Engineer: The target is the Antitoxin Xre/MbcA/ParS-like toxin-binding domain-containing protein from Actinomycetes.

Target sequence: MSANPARRSTAAKSTTPKSAATVTVGGKVVDITRFRTEVLIERAGSVTAAAELLGVSKSQPSRWRTGEETPSPEKARALNDLEHVFSRAALIFEPDVIKDWMTGPNSYLQGARPIDVLRRRGVSEVLDALDAAEQIAFG

Starting minibinder: MSLKKLIKIYKEFAEEDLANDPELKKIFEEYIELLEELVDEDEKAVLKIMATLSEILQIWEARR

The two are predicted to dock like this:
């Protein structure tokens, strides 16, 4: 049983991208990734907290913030979705509570953690869970 | 989390990353002026404006 497929990315690309003059992906000249990364780090409270929510190594949000690395399409979507959820959750919860809410069991989600639902099913159900939490808090 | 630090991040984004999109830059600059006016007066309004800017970016990104 020698199932160690760890060599996927060994030499996939040794060529570094060109300098800032060619830093465009899909024709865009706007670096929304840096902005969303900086905002998420501030809202989550630390680089470590942001990385945990994103499901990435601690060093990846720092590299995204500096432009050293571009996230995969999957991680770019996670970043977008998390920034969206946090912008809405901030209307309901204090900053420290948002991360705990994302990582704790949620009764509207039948005991699932909102962060897991976000990763597996997308943002819609998490926003519905926020709407439900808002109704309980205010009504 | 510091709302003043978040506003600074928004200002830097508008100045540096939106320089080549004057329509979006103007929108961000106008909202950022409101954020600066309100940050010491009405934190809920600041948070609502930031949520609006998040949605504007998603719409802008999709329209390409």
């Amino acid at each position: 049983m020698s199932a160690n497929p760890a060599r996927r990315s060994t030499a996939a690309k040794s060529t570094t991208p060109k300098s800032a003059a060619t830093v465009t992906v899909g024709g865009k000249v706007v670096d929304i990734t840096r902005f969303r990364t900086e905002v998420l780090i501030e809202r989550a409270g630390s680089v470590t907290a942001a990385a945990e929510l994103l499901g990435v190594s601690k060093s990846q949000p720092s590299r995204w913030r500096t432009g050293e690395e571009t996230p995969s399409p999957e991680k770019a979507r996670a970043l977008n979705d998390l920034e969206h959820v946090f912008s809405r959750a901030a209307l309901i919860f204090e900053p420290d509570v948002i991360k705990d809410w994302m990582t704790g069991p949620n009764s509207y989600l039948q005991g699932a953690r909102p962060i897991d639902v976000l990763r597996r099913r997308g943002v819609s159900e998490v926003l519905d869970a926020l709407d439900a939490a808002e109704q309980i808090a205010f009504g | 989390m510091s709302l003043k630090k978040l506003i600074k991040i928004y200002k830097e984004f508008a100045e540096e990353d939106l320089a080549n999109d004057p329509e979006l830059k103007k929108i961000f600059e106008e909202y950022i002026e409101l954020l600066e006016e309100l940050v010491d007066e009405d934190e809920k309004a600041v948070l609502k404006i930031m949520a609006t800017l998040s949605e504007i970016l998603q719409i802008w990104e999709a329209r390409r």

Analyst: Every structure and every effect on binding discussed here is computed, not measured.

Engineer: Binder K44 hydrogen-bonds to the backbone of target L91, binder M50 grazes target R43, and binder R64 lies against the target's like-charged K28. Is predicted binding impaired by K44→L + M50→Q + R64→Q?

Analyst: Yes, severely, and no reliable pose emerges. Leucine cannot make lysine's side-chain hydrogen bond, which may matter, but the three mutations cannot be judged separately. The starting design remains the reference, our best so far.

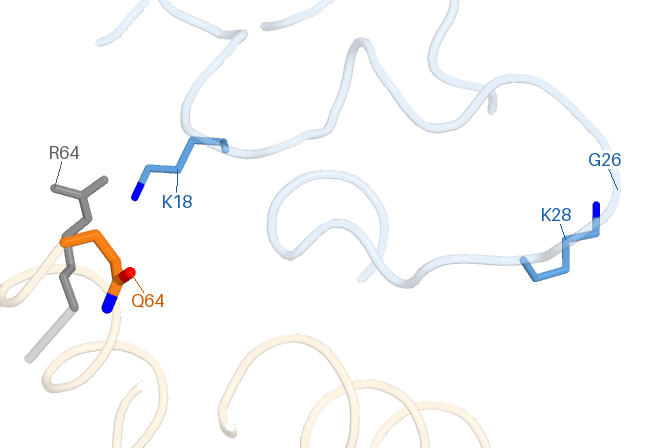
R64→Q, with the old side chain gray, the new one orange, and target K18, G26 and K28 blue. Here and below, any dashes link polar atoms that lie close in one sampled model; the text goes by what most predictions agree on, which may be fewer bonds.

Engineer: Binder Y10, in helix 1, rests against target F35. Describe the change in predicted affinity from Y10→F.

Analyst: It falls sharply, and the binder can no longer be placed with confidence. Phenylalanine keeps the ring and loses only the hydroxyl, so that group seems important, though the contact with target F35 doesn't explain why.

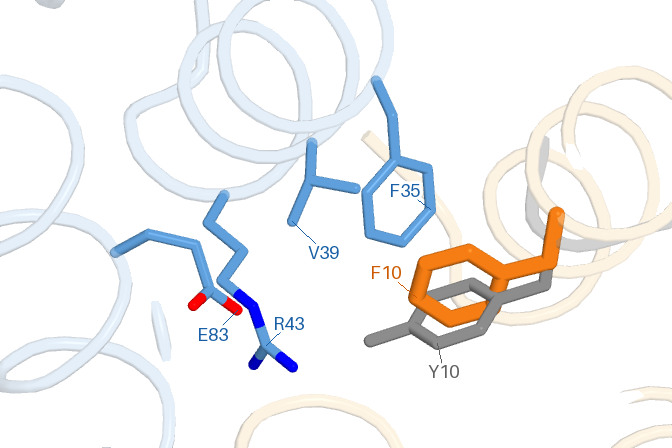
Y10→F overlaid on the reference pose, with target F35, V39, R43 and E83.

Engineer: In helix 3, binder K48 leans on target L91. Would K48→M make the binder better?

Analyst: Probably not; the prediction is worse. Methionine still touches target L91, and binder E55 gains a hydrogen bond to target H84. Those contacts don't account for the decline; losing the positive charge might contribute.

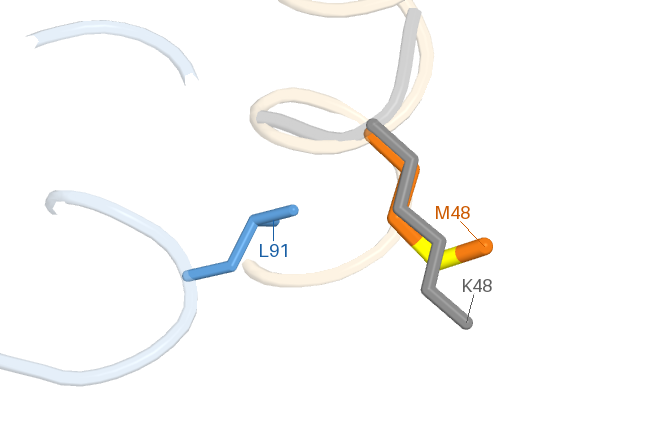
K48→M beside target L91.

Engineer: Binder L47 contacts target A90. Is the L47→V variant predicted to bind more tightly than the reference?

Analyst: No, less tightly. Valine touches target A90 and L91. Binder A51 moves from target S87 to L91, binder S54 gains a hydrogen bond to target S87, and binder K5 loses its salt bridge to target E42. The shorter, beta-branched side chain may seat the helix less favorably.

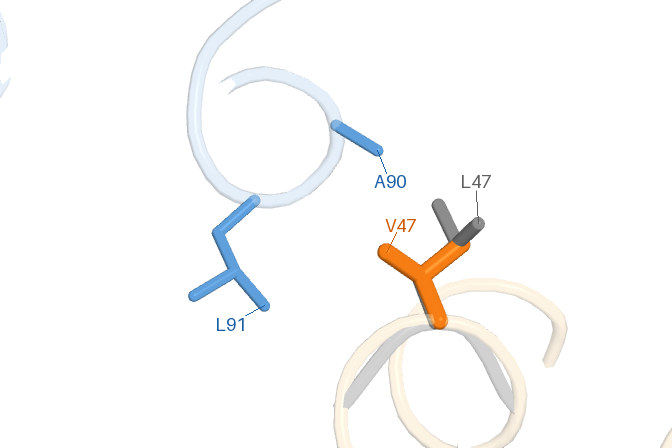
L47→V with target A90 and L91, the reference overlaid on the variant's pose.

Engineer: Binder F13 sits against target I32 and F35. Does F13→V impair modelled binding?

Analyst: Yes, greatly, leaving no dependable pose. Valine is probably too small to cover this hydrophobic patch as the aromatic ring does.

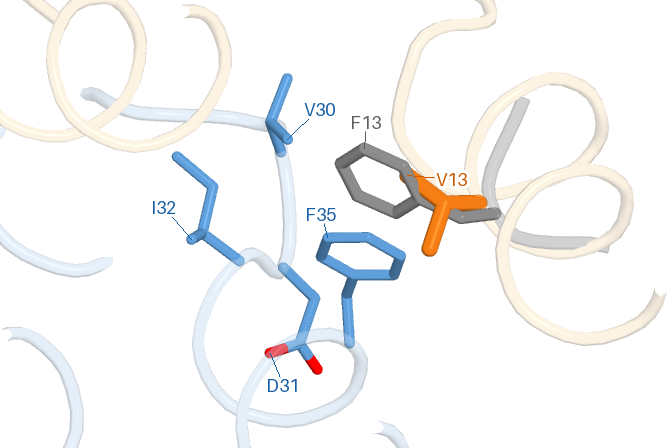
F13→V overlaid on the reference pose, with target V30, D31, I32 and F35.

Engineer: Binder L57 also touches target F35, from helix 3. What happens to predicted affinity with L57→M?

Analyst: It falls. Methionine contacts target I32 instead of F35, while binder E55 picks up a hydrogen bond to target H84. Leucine's compact, forked tip may fit the aromatic ring better than a flexible chain does.

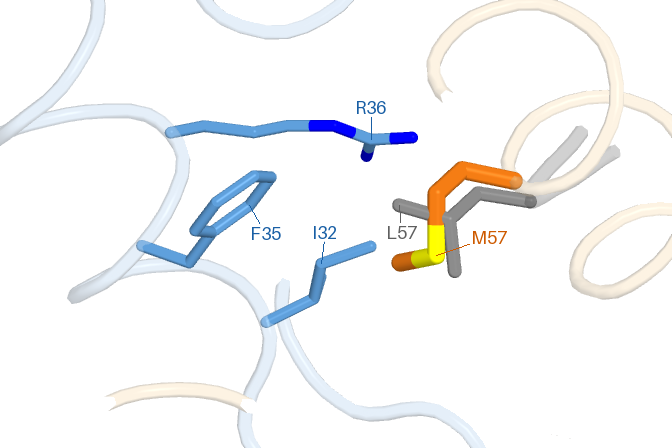
L57→M among target I32, F35 and R36.

Engineer: Back at binder F13, which lies on target I32 and F35, would F13→I improve the design?

Analyst: Probably not; it looks far worse, and its placement is uncertain. Isoleucine is larger than valine and very hydrophobic, so hydrophobicity alone seems insufficient. The flat ring may be needed, and beta-branching may also suit this helical position poorly.

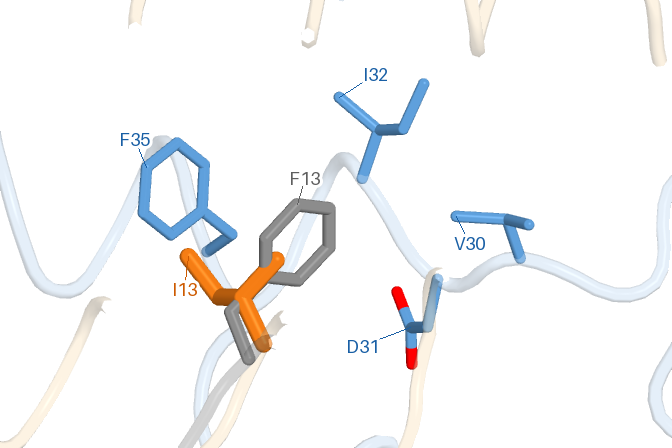
F13→I overlaid on the reference pose, with target V30, D31, I32 and F35.

Engineer: Target E42 takes a hydrogen bond from binder S2's backbone and forms a salt bridge with binder K5, which lies against it. Binder D17 only brushes target V30 and D31. Is S2→M + K5→R + D17→S expected to bind more tightly than the reference?

Analyst: Yes, more tightly, and this variant becomes the reference. Binder M2 settles on target E42 and P95, while binder M1 leaves those two and target R43. Binder R5 keeps the packing and salt bridge with target E42, and binder S17 meets target D31. New nonpolar contact could help, as could removing a negative charge near an aspartate, but no single mutation can be credited.

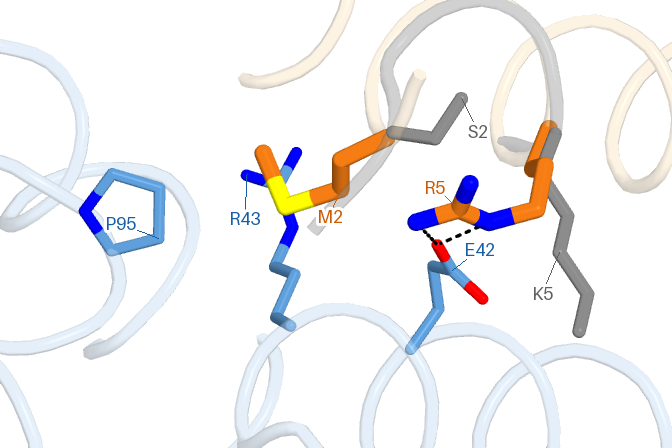
S2→M and K5→R with target E42, R43 and P95.

Engineer: Binder S54 hydrogen-bonds to target E83. Is predicted binding impaired by S54→R?

Analyst: Not at all; it's enhanced, and the mutation joins the reference. Arginine forms a salt bridge with target E83, hydrogen-bonds to target H84 and to both the side chain and backbone of target N80, and lies against that histidine. Its reach and multiple donors apparently outweigh the like charge of nearby target R36.

Elsewhere, binder Q58 gains a hydrogen bond to target R36, as does binder W60's backbone to target K28. Binder E12 is no longer close to the like-charged target E38, and binder F13 loses touch with target I32.

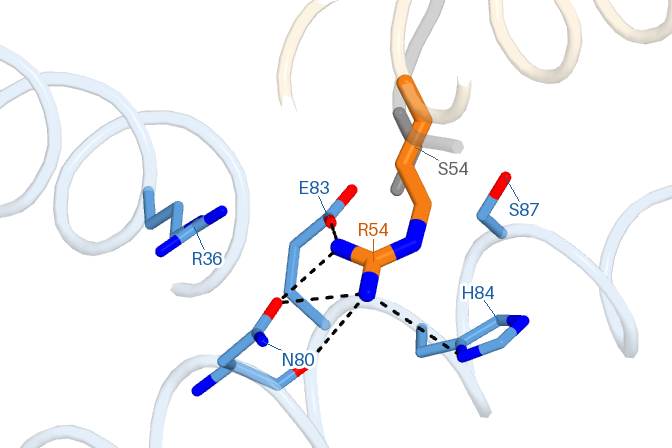
S54→R with target R36, N80, E83, H84 and S87.

Engineer: Binder A51 now makes only glancing contact with target S87. Would A51→R make the binder better?

Analyst: Probably not; the prediction is about unchanged, so alanine stays. Arginine reaches target S87, R88 and L91, and binder K48 regains contact with target L91. Repulsion from target R88 and a lost hydrogen bond between binder S17 and target D31 may cancel that extra packing.

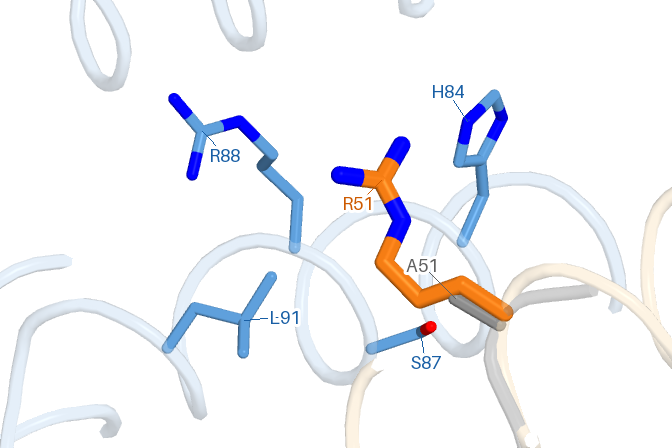
A51→R with target H84, S87, R88 and L91.

Engineer: Binder Y10 still rests on target F35. In this newer background, is the Y10→F variant predicted to bind more tightly than the reference?

Analyst: No, far less tightly, again without a trustworthy pose. The same result in both backgrounds strengthens the case for the hydroxyl, although its role remains unexplained.

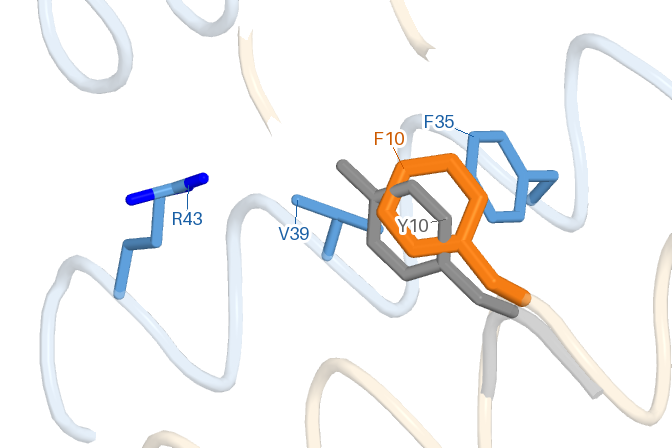
Y10→F overlaid on the reference pose, with target F35, V39 and R43.

Engineer: Binder L47 now touches both A90 and L91 on the target. Does L47→E impair computed binding?

Analyst: No, it's roughly preserved, and the reference keeps leucine. Glutamate retains target A90 and trades target L91 for a salt bridge with target R43, which may compensate. Binder M2 and R54 add packing on target R43 and E83, respectively, while binder S17 loses its hydrogen bond to target D31 and binder E61 leaves target I32.

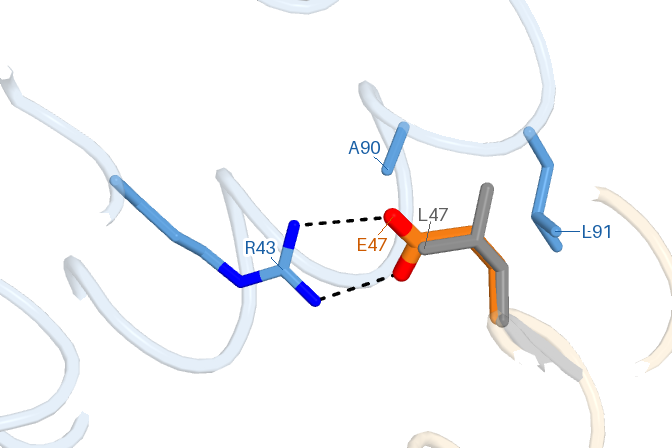
L47→E with target R43, A90 and L91.

Engineer: Binder E23 and E37, in helix 2, have no lasting target contact, while binder L47 lies on target A90 and L91. Describe the change in predicted affinity from E23→G + E37→K + L47→N.

Analyst: It drops steeply, and the pose shifts. Asparagine touches only target L91. Binder F13 regains target I32, but hydrogen bonds from binder S17, Q58 and W60 to target D31, R36 and K28, respectively, disappear. Asparagine offers neither leucine's nonpolar bulk nor glutamate's charge, and glycine may loosen helix 2, but the blame cannot be divided.

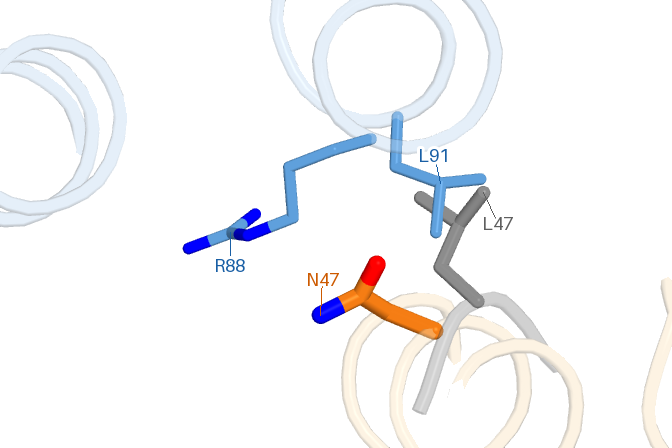
L47→N with target R88 and L91, the reference overlaid on the variant's pose.

Engineer: Binder I9 contacts target F35 and E38, binder F13 contacts target D31 and F35, and binder R64 now has no steady partner. Would I9→L + F13→G + R64→K be an improvement?

Analyst: Probably not; it looks much worse, with no convincing bound arrangement. Removing the binder's ring at position 13 is a plausible cause, given the valine and isoleucine results, though the other mutations may contribute.

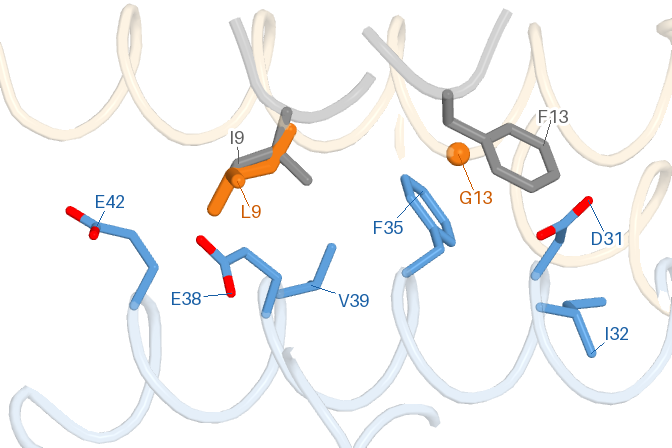
I9→L and F13→G overlaid on the reference pose, with target D31, I32, F35, E38, V39 and E42.

Engineer: Binder M2 lies on target E42 and P95, binder F13 on target D31 and F35, and binder L57 on target F35. Is M2→E + F13→W + L57→M expected to bind more tightly than the reference?

Analyst: No, much less tightly, and the pose is unresolved. Glutamate may repel target E42, tryptophan may be too bulky, and L57→M is already unfavorable alone in the starting design. Any combination could be responsible.

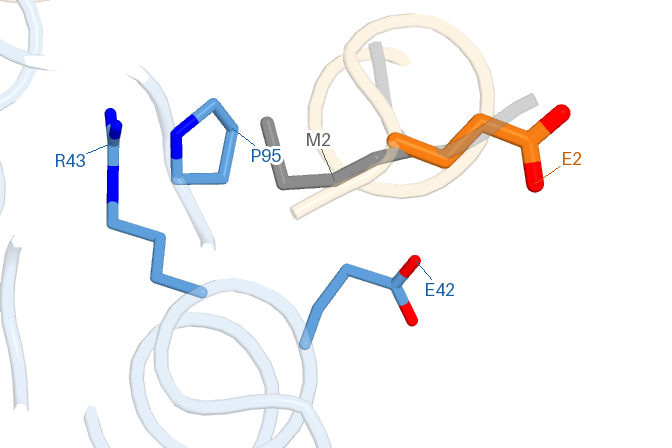
M2→E overlaid on the reference pose, with target E42, R43 and P95.

Engineer: Binder S17 touches target D31 and hydrogen-bonds to it. Is modelled binding impaired by S17→G?

Analyst: No, it's about the same, and serine stays. Glycine scarcely reaches target D31, which suggests that the hydrogen bond adds little, perhaps because water competes for it.

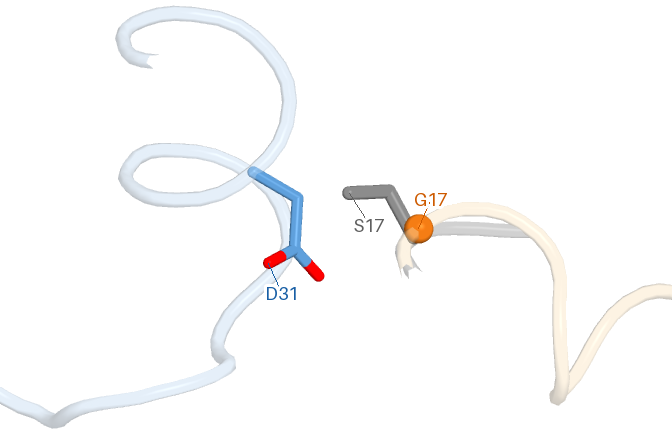
S17→G beside target D31.

Engineer: The backbone of binder R63, in the terminal loop, hydrogen-bonds to target K28. How does predicted affinity respond to R63→E?

Analyst: It holds roughly steady, so the mutation isn't kept. Glutamate only skims target K28, forming no salt bridge, and binder E12 again approaches the like-charged target E38. The tail may be too mobile to profit from an opposite charge.

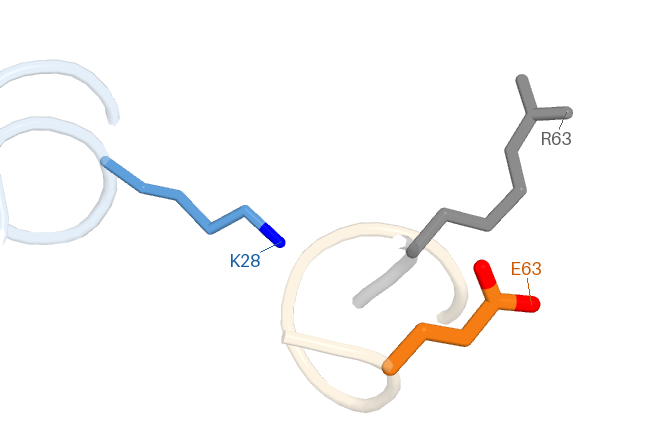
R63→E beside target K28.

Engineer: Which design comes out best overall?

Analyst: The one carrying S2→M + K5→R + D17→S + S54→R. It is predicted to bind far better than the start, with a confidently modelled interface.

Final sequence: MMLKRLIKIYKEFAEESLANDPELKKIFEEYIELLEELVDEDEKAVLKIMATLREILQIWEARR

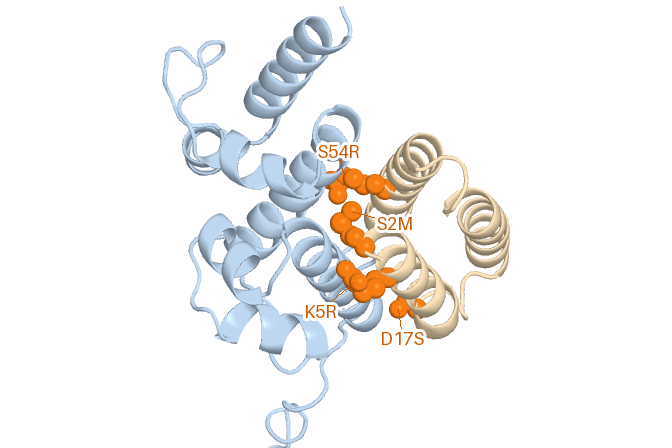
The whole final complex, with the target pale blue, the binder pale orange, and side chains that differ from the start as orange spheres.

Engineer: What does this target want from a binder?

Analyst: The predictions favor a closely fitted hydrophobic cluster around target F35, made of binder I9, Y10, F13 and L57. Single mutations support tyrosine at 10, phenylalanine at 13 and leucine at 57. They also favor arginine at binder position 54, long enough to engage target N80, E83 and H84 together.

Near target E42 and P95, binder M2 and R5 are favored as part of a set with S17, although position 17 tolerates glycine. Binder position 47 accepts leucine for packing or glutamate for a salt bridge. Binder L6 and W60 add packing, and binder Q58 and E61 make polar contacts with target R36, but no variant tests those four.

The predictions argue against dropping the hydroxyl at binder position 10, placing valine or isoleucine at 13, valine at 47, or methionine at 48 or 57. Even conservative swaps can be costly here, and extra contact beside a like charge, as at binder position 51, need not improve predicted binding.